The target is a hemerythrin family protein from Treponema, possibly a single domain of it. Its site spans two helical stretches, Glu43 to Tyr61 and Phe89 to Ser102, plus the loop residue Gly103.

Target sequence: MSEIKGFEWEDSLSVGYNTIDLHHKKLLTIMGQFKDLFDLPQEEYKLKIGKILKNLSDYTYYHFEEEEKVMKEYGYPYLKEHAEIHKSFIKKIREAIVPLASGNIETGLQFYDFLGRWLVEHIAGADHDWAEYIHKEHPEAQF

The starting design is a 70-residue minibinder: SSSSSESEYFDELFVELLTYLFLADSKDDKKKYYKENKEKFDALLAYLEEKGKEFLLEIFQAIIDKFSKQ

Predicted complex (target, then binder):
């Protein structure tokens, strides 16, 4: 399992706003902590996975709220569509987390891969869309 | 930011309850653990709803529903 692909920060992920970039870096740090669990024995994995899920969920929710507040503050025209992307992801988590009820490392790997792929793609795509709007329409904005 | 003892308590409770559900080997054992700790589960769910922690609520509820359904 040490061959598992990591999801690490790259400068190309930056949206140009320090507060939001720090959120994205923190999410990827938590993903790294999740990755580290897959090198553990099954019983130790079961003892540690709950905290990873807690931290990831808390920070994801906090981050989504903060992003949507920024989009609202600066009048991003597609806030409703972006918020629906966040809502759709939360629904997918509800479905994707069901196999984790077993406590099995391999189902955890599937969930980890789903999360990491979604996160990086979302940051690189939709998060850049709102950021490009704010850079253009509010060049003085800092956050 | 300053830490809140209420927030720390429910953070630890979330991790505790989820961890023991994962450690339980069977659906019946998970159900027994839930039943024996019903007050803690109810308190956590109420806290998550009160604070608007919808994501944690969805995760926790989805896991509980998996072993509580017929």

All structures and binding effects here are computed, not measured. Each round makes substitutions in the incumbent, the best binder so far.

## Round 1

Phenylalanine 14 goes to isoleucine, leucine 23 to arginine and leucine 56 to tyrosine. The originals touch target Lys54, Lys46/Leu47 and Lys54/Ser57, respectively. The predicted outcome is a large loss of binding. No reliable pose emerges, and the cause cannot be singled out.

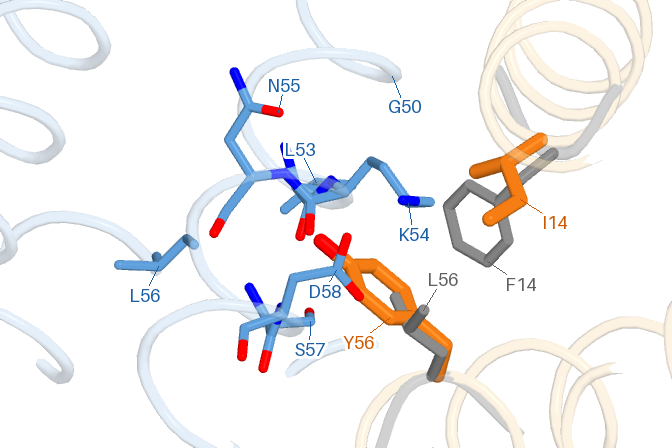
Tyr56 and Ile14 overlaid on the incumbent's pose near target Lys54 and Ser57, with old side chains gray, new ones orange and target residues blue. Here and below, any dashes link polar atoms that lie close in one sampled model; the text follows the consensus of the predictions, so the two can differ.

## Round 2

Threonine 19 goes to leucine, and leucine 56 and alanine 62 both to tryptophan. The originals contact target Leu47, Lys54/Ser57 and Arg94, respectively. With these introduced, predicted affinity falls sharply. The binder has no credible placement, perhaps because the tryptophans crowd the interface.

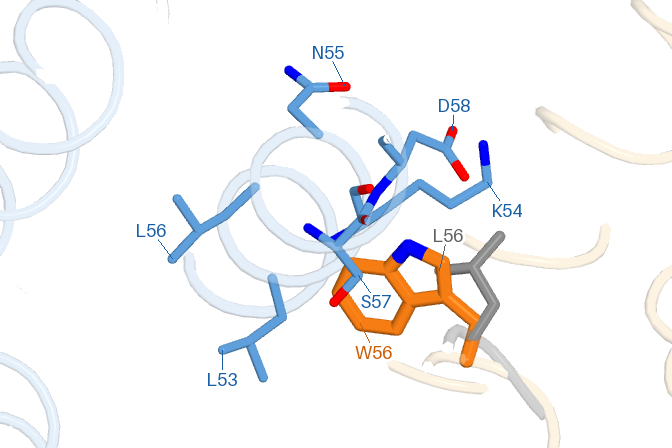
Leucine 56 to tryptophan, overlaid near target Lys54 and Ser57.

## Round 3

Leucine 18, against target Leu53, goes to lysine, and loop glycine 52, grazing target Tyr61, to asparagine. Checked in silico, this looks like a major downgrade. The pose is uncertain; a charge beside Leu53 may be costly.

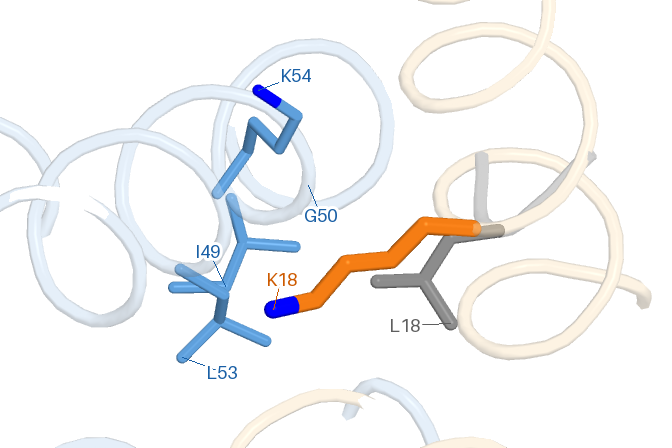
Leucine 18 to lysine, overlaid near target Gly50 and Leu53.

## Round 4

Phenylalanine 55 goes to valine and isoleucine 63 to tyrosine. The former rests on target Ser57, Thr60, Phe89, Ile90 and Ile93, the latter on Ile97. The binding outlook is likely very negative. No dependable pose forms; valine may be too short, or tyrosine too bulky.

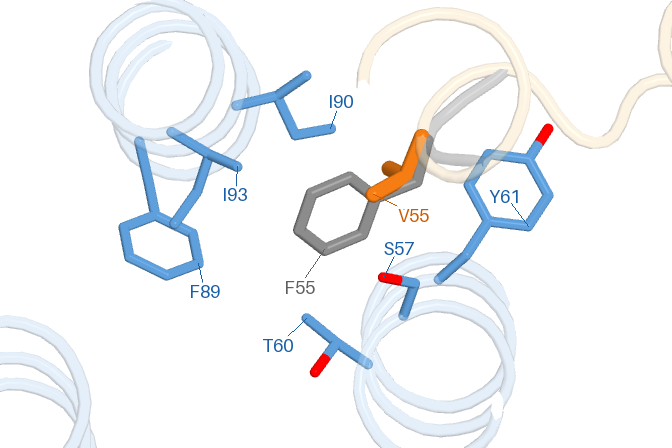
Phenylalanine 55 to valine, overlaid near target Thr60, Ile90 and Ile93.

## Round 5

Leucine 18 goes to glutamate, leucine 23 to phenylalanine and glutamate 54 to glutamine. The leucines touch target Leu53 and Lys46/Leu47, respectively; the glutamate has no lasting contact. Predicted binding is severely impaired. The pose is unresolved, and charge at position 18 is again a suspect.

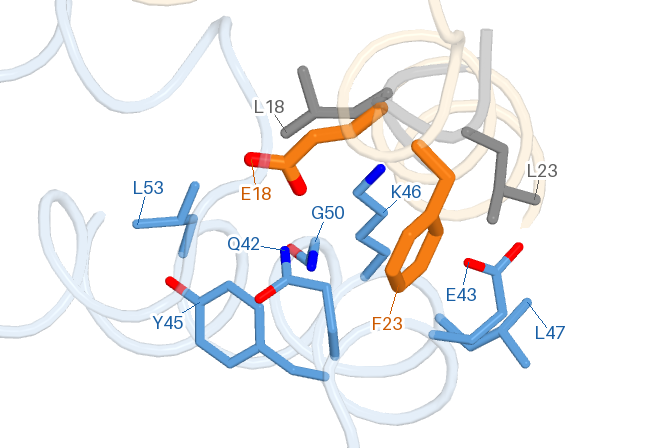
Binder Phe23 and Glu18, overlaid near target Lys46, Leu47 and Leu53.

## Round 6

Phenylalanine 22 goes to tryptophan, glycine 52 to lysine and isoleucine 59 to phenylalanine. Phe22 contacts target Ile49, Leu53 and Ala101, Gly52 grazes target Tyr61, and Ile59 meets target Ile93 and Ile97. The computed outcome is a loss of binding.

Trp22 adds target Lys46, Gly103 and a hydrogen bond to the Ala101 backbone, but leaves Leu53. Phe59 trades target Ile93 for Leu53 and Leu100, while binder Phe55 loses target Thr60 and Phe89. The larger rings may disturb neighboring packing.

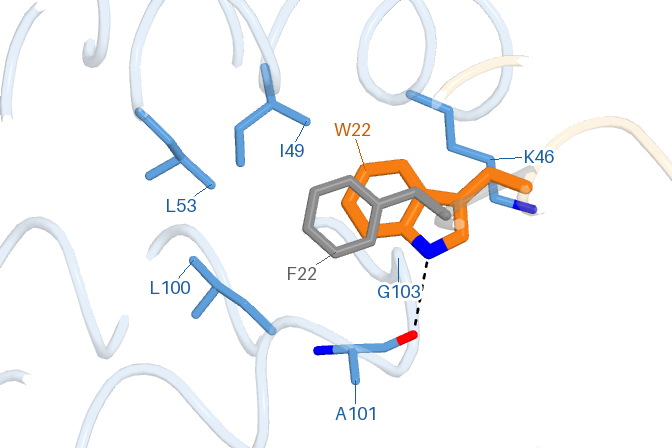
Phenylalanine 22 to tryptophan, with target Lys46, Ile49 and Ala101.

## Round 7

Aspartate 11 goes to glutamate, and threonine 19 and aspartate 25 both to tryptophan. Asp11 forms a salt bridge with target Lys54, Thr19 touches target Leu47, and Asp25 brushes target Lys46. With these in place, modelled affinity drops steeply. No trustworthy pose remains, possibly owing to the added bulk.

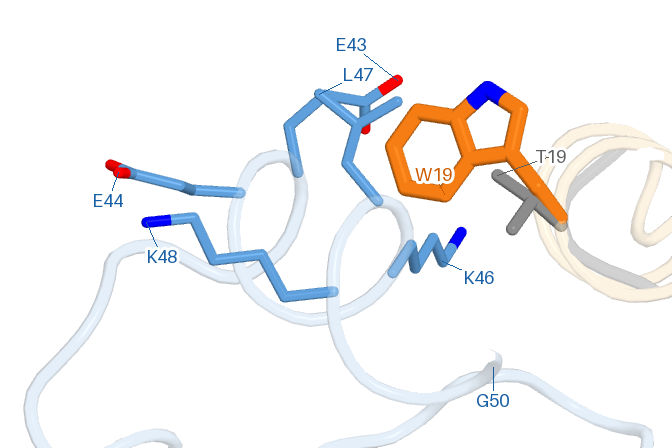
Threonine 19 to tryptophan, overlaid near target Lys46 and Leu47.

## Round 8

Phenylalanine 14, on target Lys54, goes to histidine, and isoleucine 59, on target Ile93 and Ile97, to phenylalanine. In silico, this looks like a large downgrade, without a convincing pose. Phe59 still allows a pose in round 6, so suspicion leans toward the more polar His14.

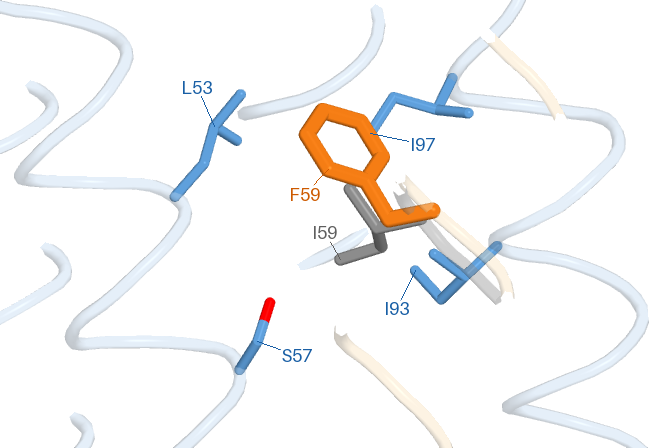
Isoleucine 59 to phenylalanine, overlaid near target Ile93 and Ile97.

## Round 9

Threonine 19, on target Leu47, goes to methionine, and lysine 66, on target Val98, to leucine. The binding outlook is likely negative. Both keep their partners and Leu66 adds target Ile97, although binder Phe55 loses target Phe89. These contacts do not clearly explain the decline.

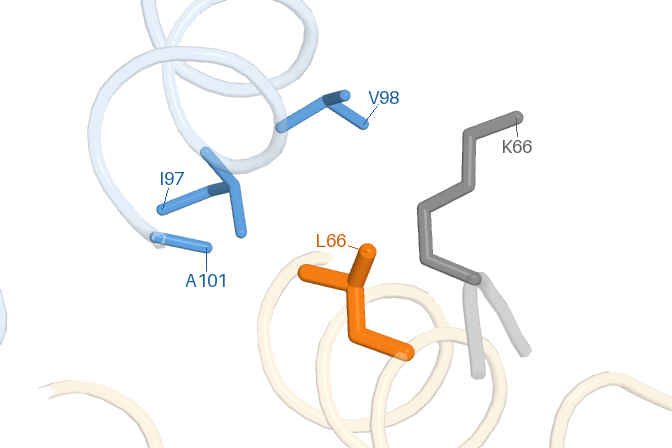
Lysine 66 to leucine near target Ile97 and Val98, with the old binder laid onto the new pose.

## Round 10

Isoleucine 59 goes to phenylalanine and alanine 62 to tryptophan. They start against target Ile93/Ile97 and Arg94, respectively. Computed binding is greatly impaired. As with Trp62 in round 2, the pose is unreliable, suggesting little room beside Arg94.

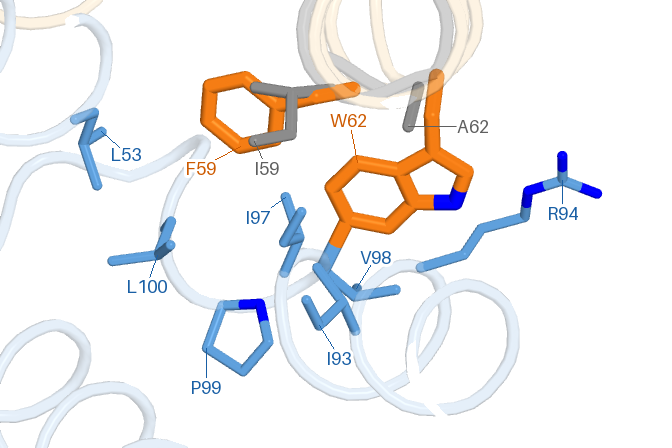
Binder Trp62 and Phe59, with target Ile93, Arg94 and Ile97.

## Round 11

Phenylalanine 14, on target Lys54, goes to leucine, and glutamine 61, skimming target Arg94, to glutamate. The predicted result is a large loss of binding. No firm pose appears. Leucine may not replace a flat ring against the lysine's hydrocarbon stem, though Glu61 could contribute.

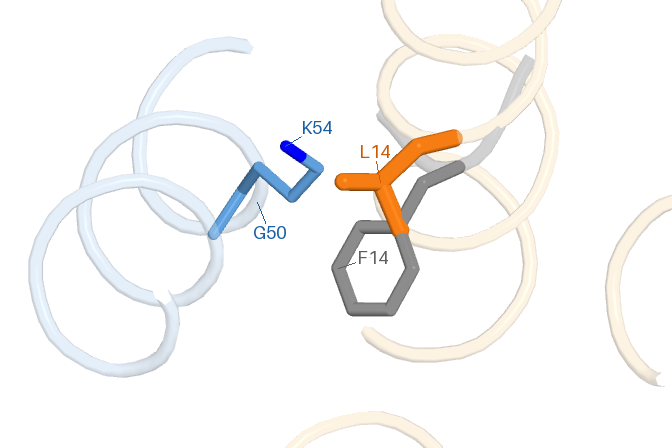
Phenylalanine 14 to leucine, overlaid near target Gly50 and Lys54.

## Round 12

Phenylalanine 55 goes to glutamate, leucine 56 to glutamine and isoleucine 59 to histidine. Together the originals cover target Lys54, Ser57, Thr60, Phe89, Ile90, Ile93 and Ile97. With these substitutions, expected affinity falls heavily. The binder cannot be placed reliably, probably because polar groups shed water to face a largely oily surface.

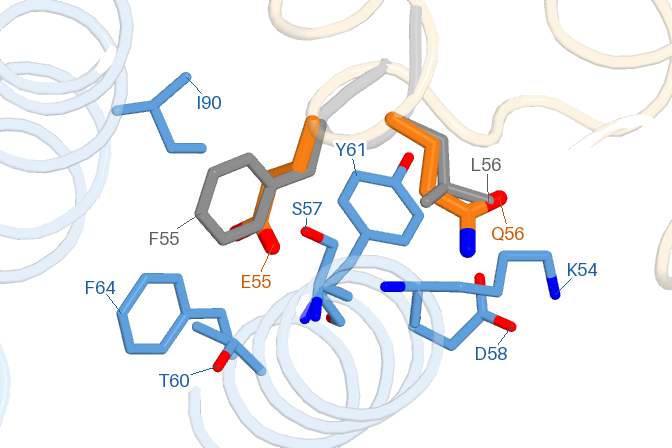
Binder Glu55 and Gln56, overlaid near target Ser57, Thr60 and Ile90.

## Round 13

Leucine 56, against target Lys54 and Ser57, goes to methionine, and lysine 66, against target Val98, to histidine. Checked computationally, this looks like a major upgrade, and the pair is carried forward as the new incumbent.

Met56 only brushes target Lys54, Ser57 and Asp58, while His66 rests on target Ala101. Flexible methionine may settle more easily than leucine, but neither substitution is tested alone. Binder Lys53 gains a salt bridge to target Asp58; this also appears in rounds 6 and 9, so it cannot by itself explain the gain.

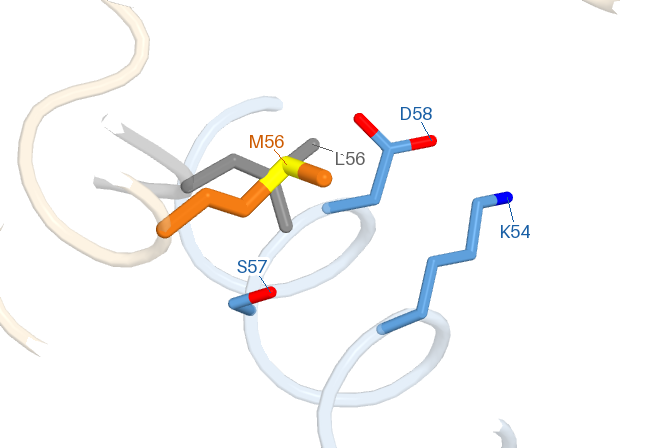
Leucine 56 to methionine, with target Lys54, Ser57 and Asp58.

## Round 14

Leucine 23 goes to glutamate, lysine 30 to asparagine and glutamate 54 to arginine. Leu23 contacts target Lys46 and Leu47; the others graze target Ala101/Ser102 and Ile90, respectively. The binding outlook is likely strongly negative.

Glu23 keeps only target Leu47, Asn30 disengages and Arg54 meets target Tyr61. A carboxylate beside Leu47 may be a poor exchange for nonpolar packing.

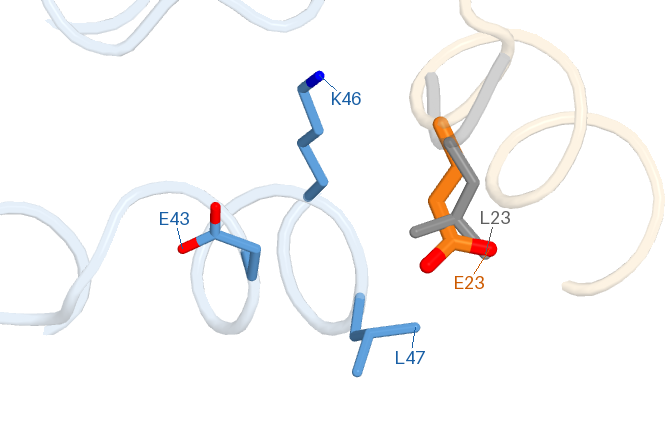
Leucine 23 to glutamate, with target Lys46 and Leu47.

## Round 15

Leucine 18 goes to isoleucine, phenylalanine 55 to tyrosine and aspartate 65 to glutamate. Leu18 touches target Gly50 and Leu53, Phe55 occupies the target patch around Ile93, and Asp65 pairs with target Arg94. Predicted binding is impaired.

The pose shifts. Tyr55 hydrogen-bonds to the target Ile90 backbone but leaves Thr60, Phe89 and Ile93. Ile18 loses target Leu53, and Glu65 loses the salt bridge. The new bond apparently cannot offset these losses.

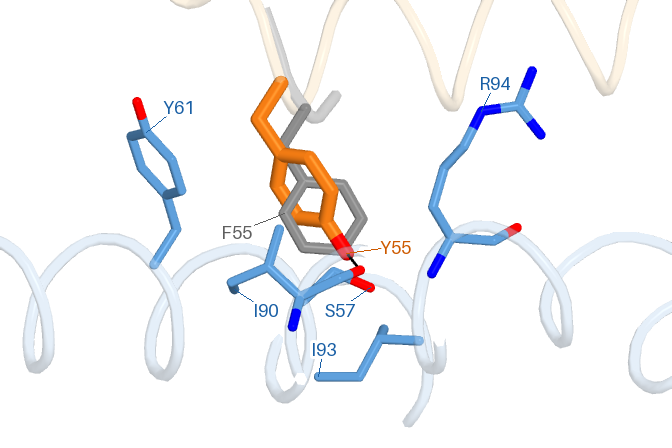
Phenylalanine 55 to tyrosine near target Tyr61, Ile90 and Arg94, with the old binder laid onto the new pose.

## Round 16

Phenylalanine 22 goes to glutamate, phenylalanine 55 to lysine and methionine 56 to histidine. The rings cover the target patches around Ile49/Leu100 and Ile90/Ile93, while Met56 grazes target Ser57 and its neighbors. The modelled outcome is a large loss of binding. No credible pose survives, plausibly because both hydrophobic patches now face charges.

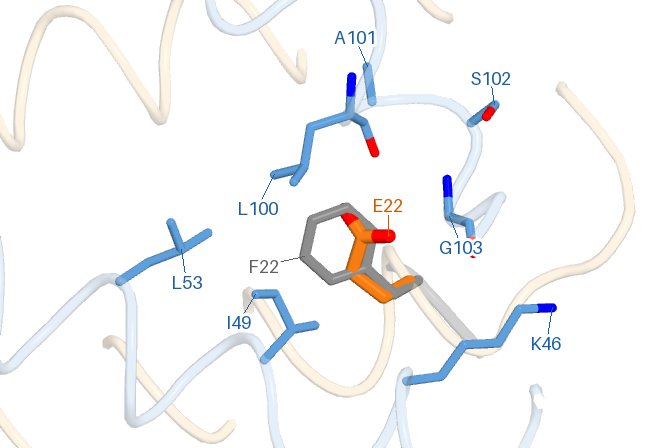
Phenylalanine 22 to glutamate, overlaid near target Ile49, Leu53 and Leu100.

## Round 17

Phenylalanine 55 goes to leucine, isoleucine 64 to alanine and phenylalanine 67 to tyrosine. Phe55 touches target Ser57, Thr60, Phe89, Ile90 and Ile93; the others have no stable contact. With these introduced, predicted affinity rises, and all three enter the incumbent.

Leu55 keeps those partners except Phe89, and Ala64 stays clear of the target. Tyr67 lies against target Ala101 and hydrogen-bonds to its backbone, while binder Lys30 bonds to the target Ser102 backbone. This anchoring may explain the gain, though the substitutions are not separated.

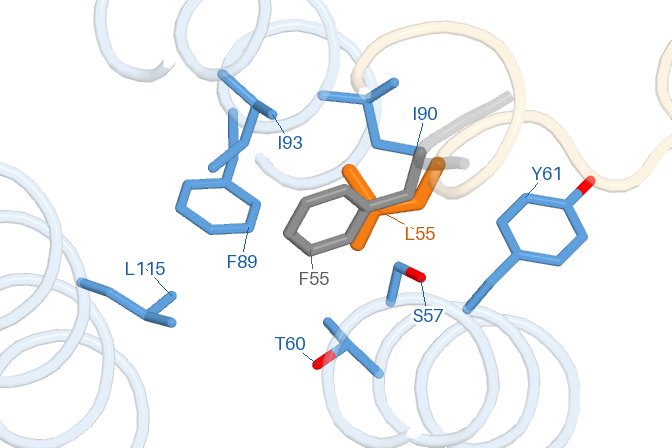
Phenylalanine 55 to leucine, with target Ser57, Thr60, Ile90 and Ile93.

## Round 18

Phenylalanine 14 goes to leucine, lysine 30 to leucine and lysine 53 to arginine. The originals respectively touch target Leu53/Lys54, hydrogen-bond to the target Ser102 backbone and pair with target Asp58. In silico, this looks like a severe downgrade. The pose becomes uncertain, as with every replacement of Phe14; Leu30 also lacks a side-chain hydrogen-bond donor.

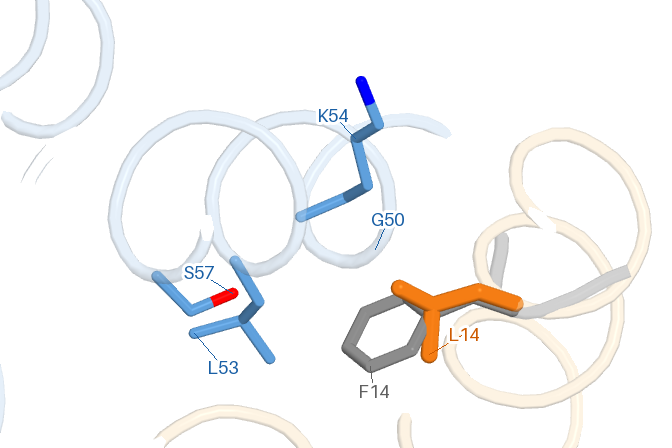
Phenylalanine 14 to leucine, overlaid near target Leu53 and Lys54.

## What the target wants

The best design comes from round 17 and is predicted to bind far better than the start, with a confidently modelled interface. It carries Leu55, Met56, Ala64, His66 and Tyr67.

Final sequence: SSSSSESEYFDELFVELLTYLFLADSKDDKKKYYKENKEKFDALLAYLEEKGKELMLEIFQAIADHYSKQ

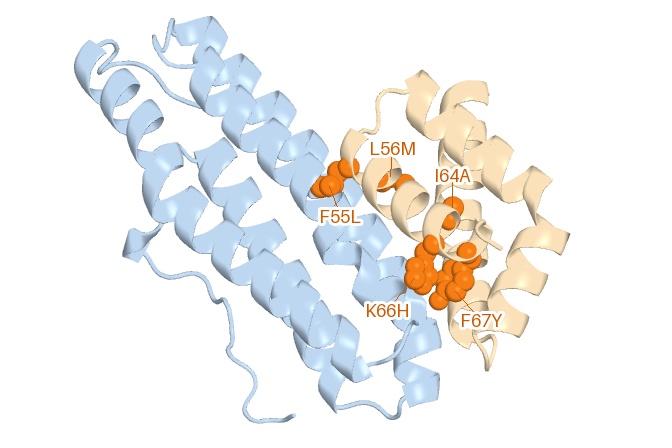
The final complex, with the target pale blue, the binder pale orange and side chains differing from the start as orange spheres.

The predictions favor a hydrophobic center, with the caveat that substitutions are always tested in groups. On the binder's first helix, they favor phenylalanine at 14 against target Leu53 and Lys54, phenylalanine at 22 against target Ile49, Leu53 and Leu100, and leucine at 23 against target Leu47. On the third, they favor medium-sized nonpolar side chains: Leu55 on target Ile90 and Ile93, Met56 on target Ser57, and Ile59 and Ile63 on target Ile97, with small Ala62 beside target Arg94.

Polar contacts ring this center. Binder Asp11 pairs with target Lys54, binder Lys53 with target Asp58, and binder Glu58 and Asp65 with target Arg94. Binder His66 and Tyr67 cover target Ala101, while Tyr67 and Lys30 hydrogen-bond to the target backbone there and at Ser102.

The predictions argue against replacing binder Phe14, placing charges at binder positions 18, 22, 23 or 55, and putting large rings at 19, 56, 59 or 62.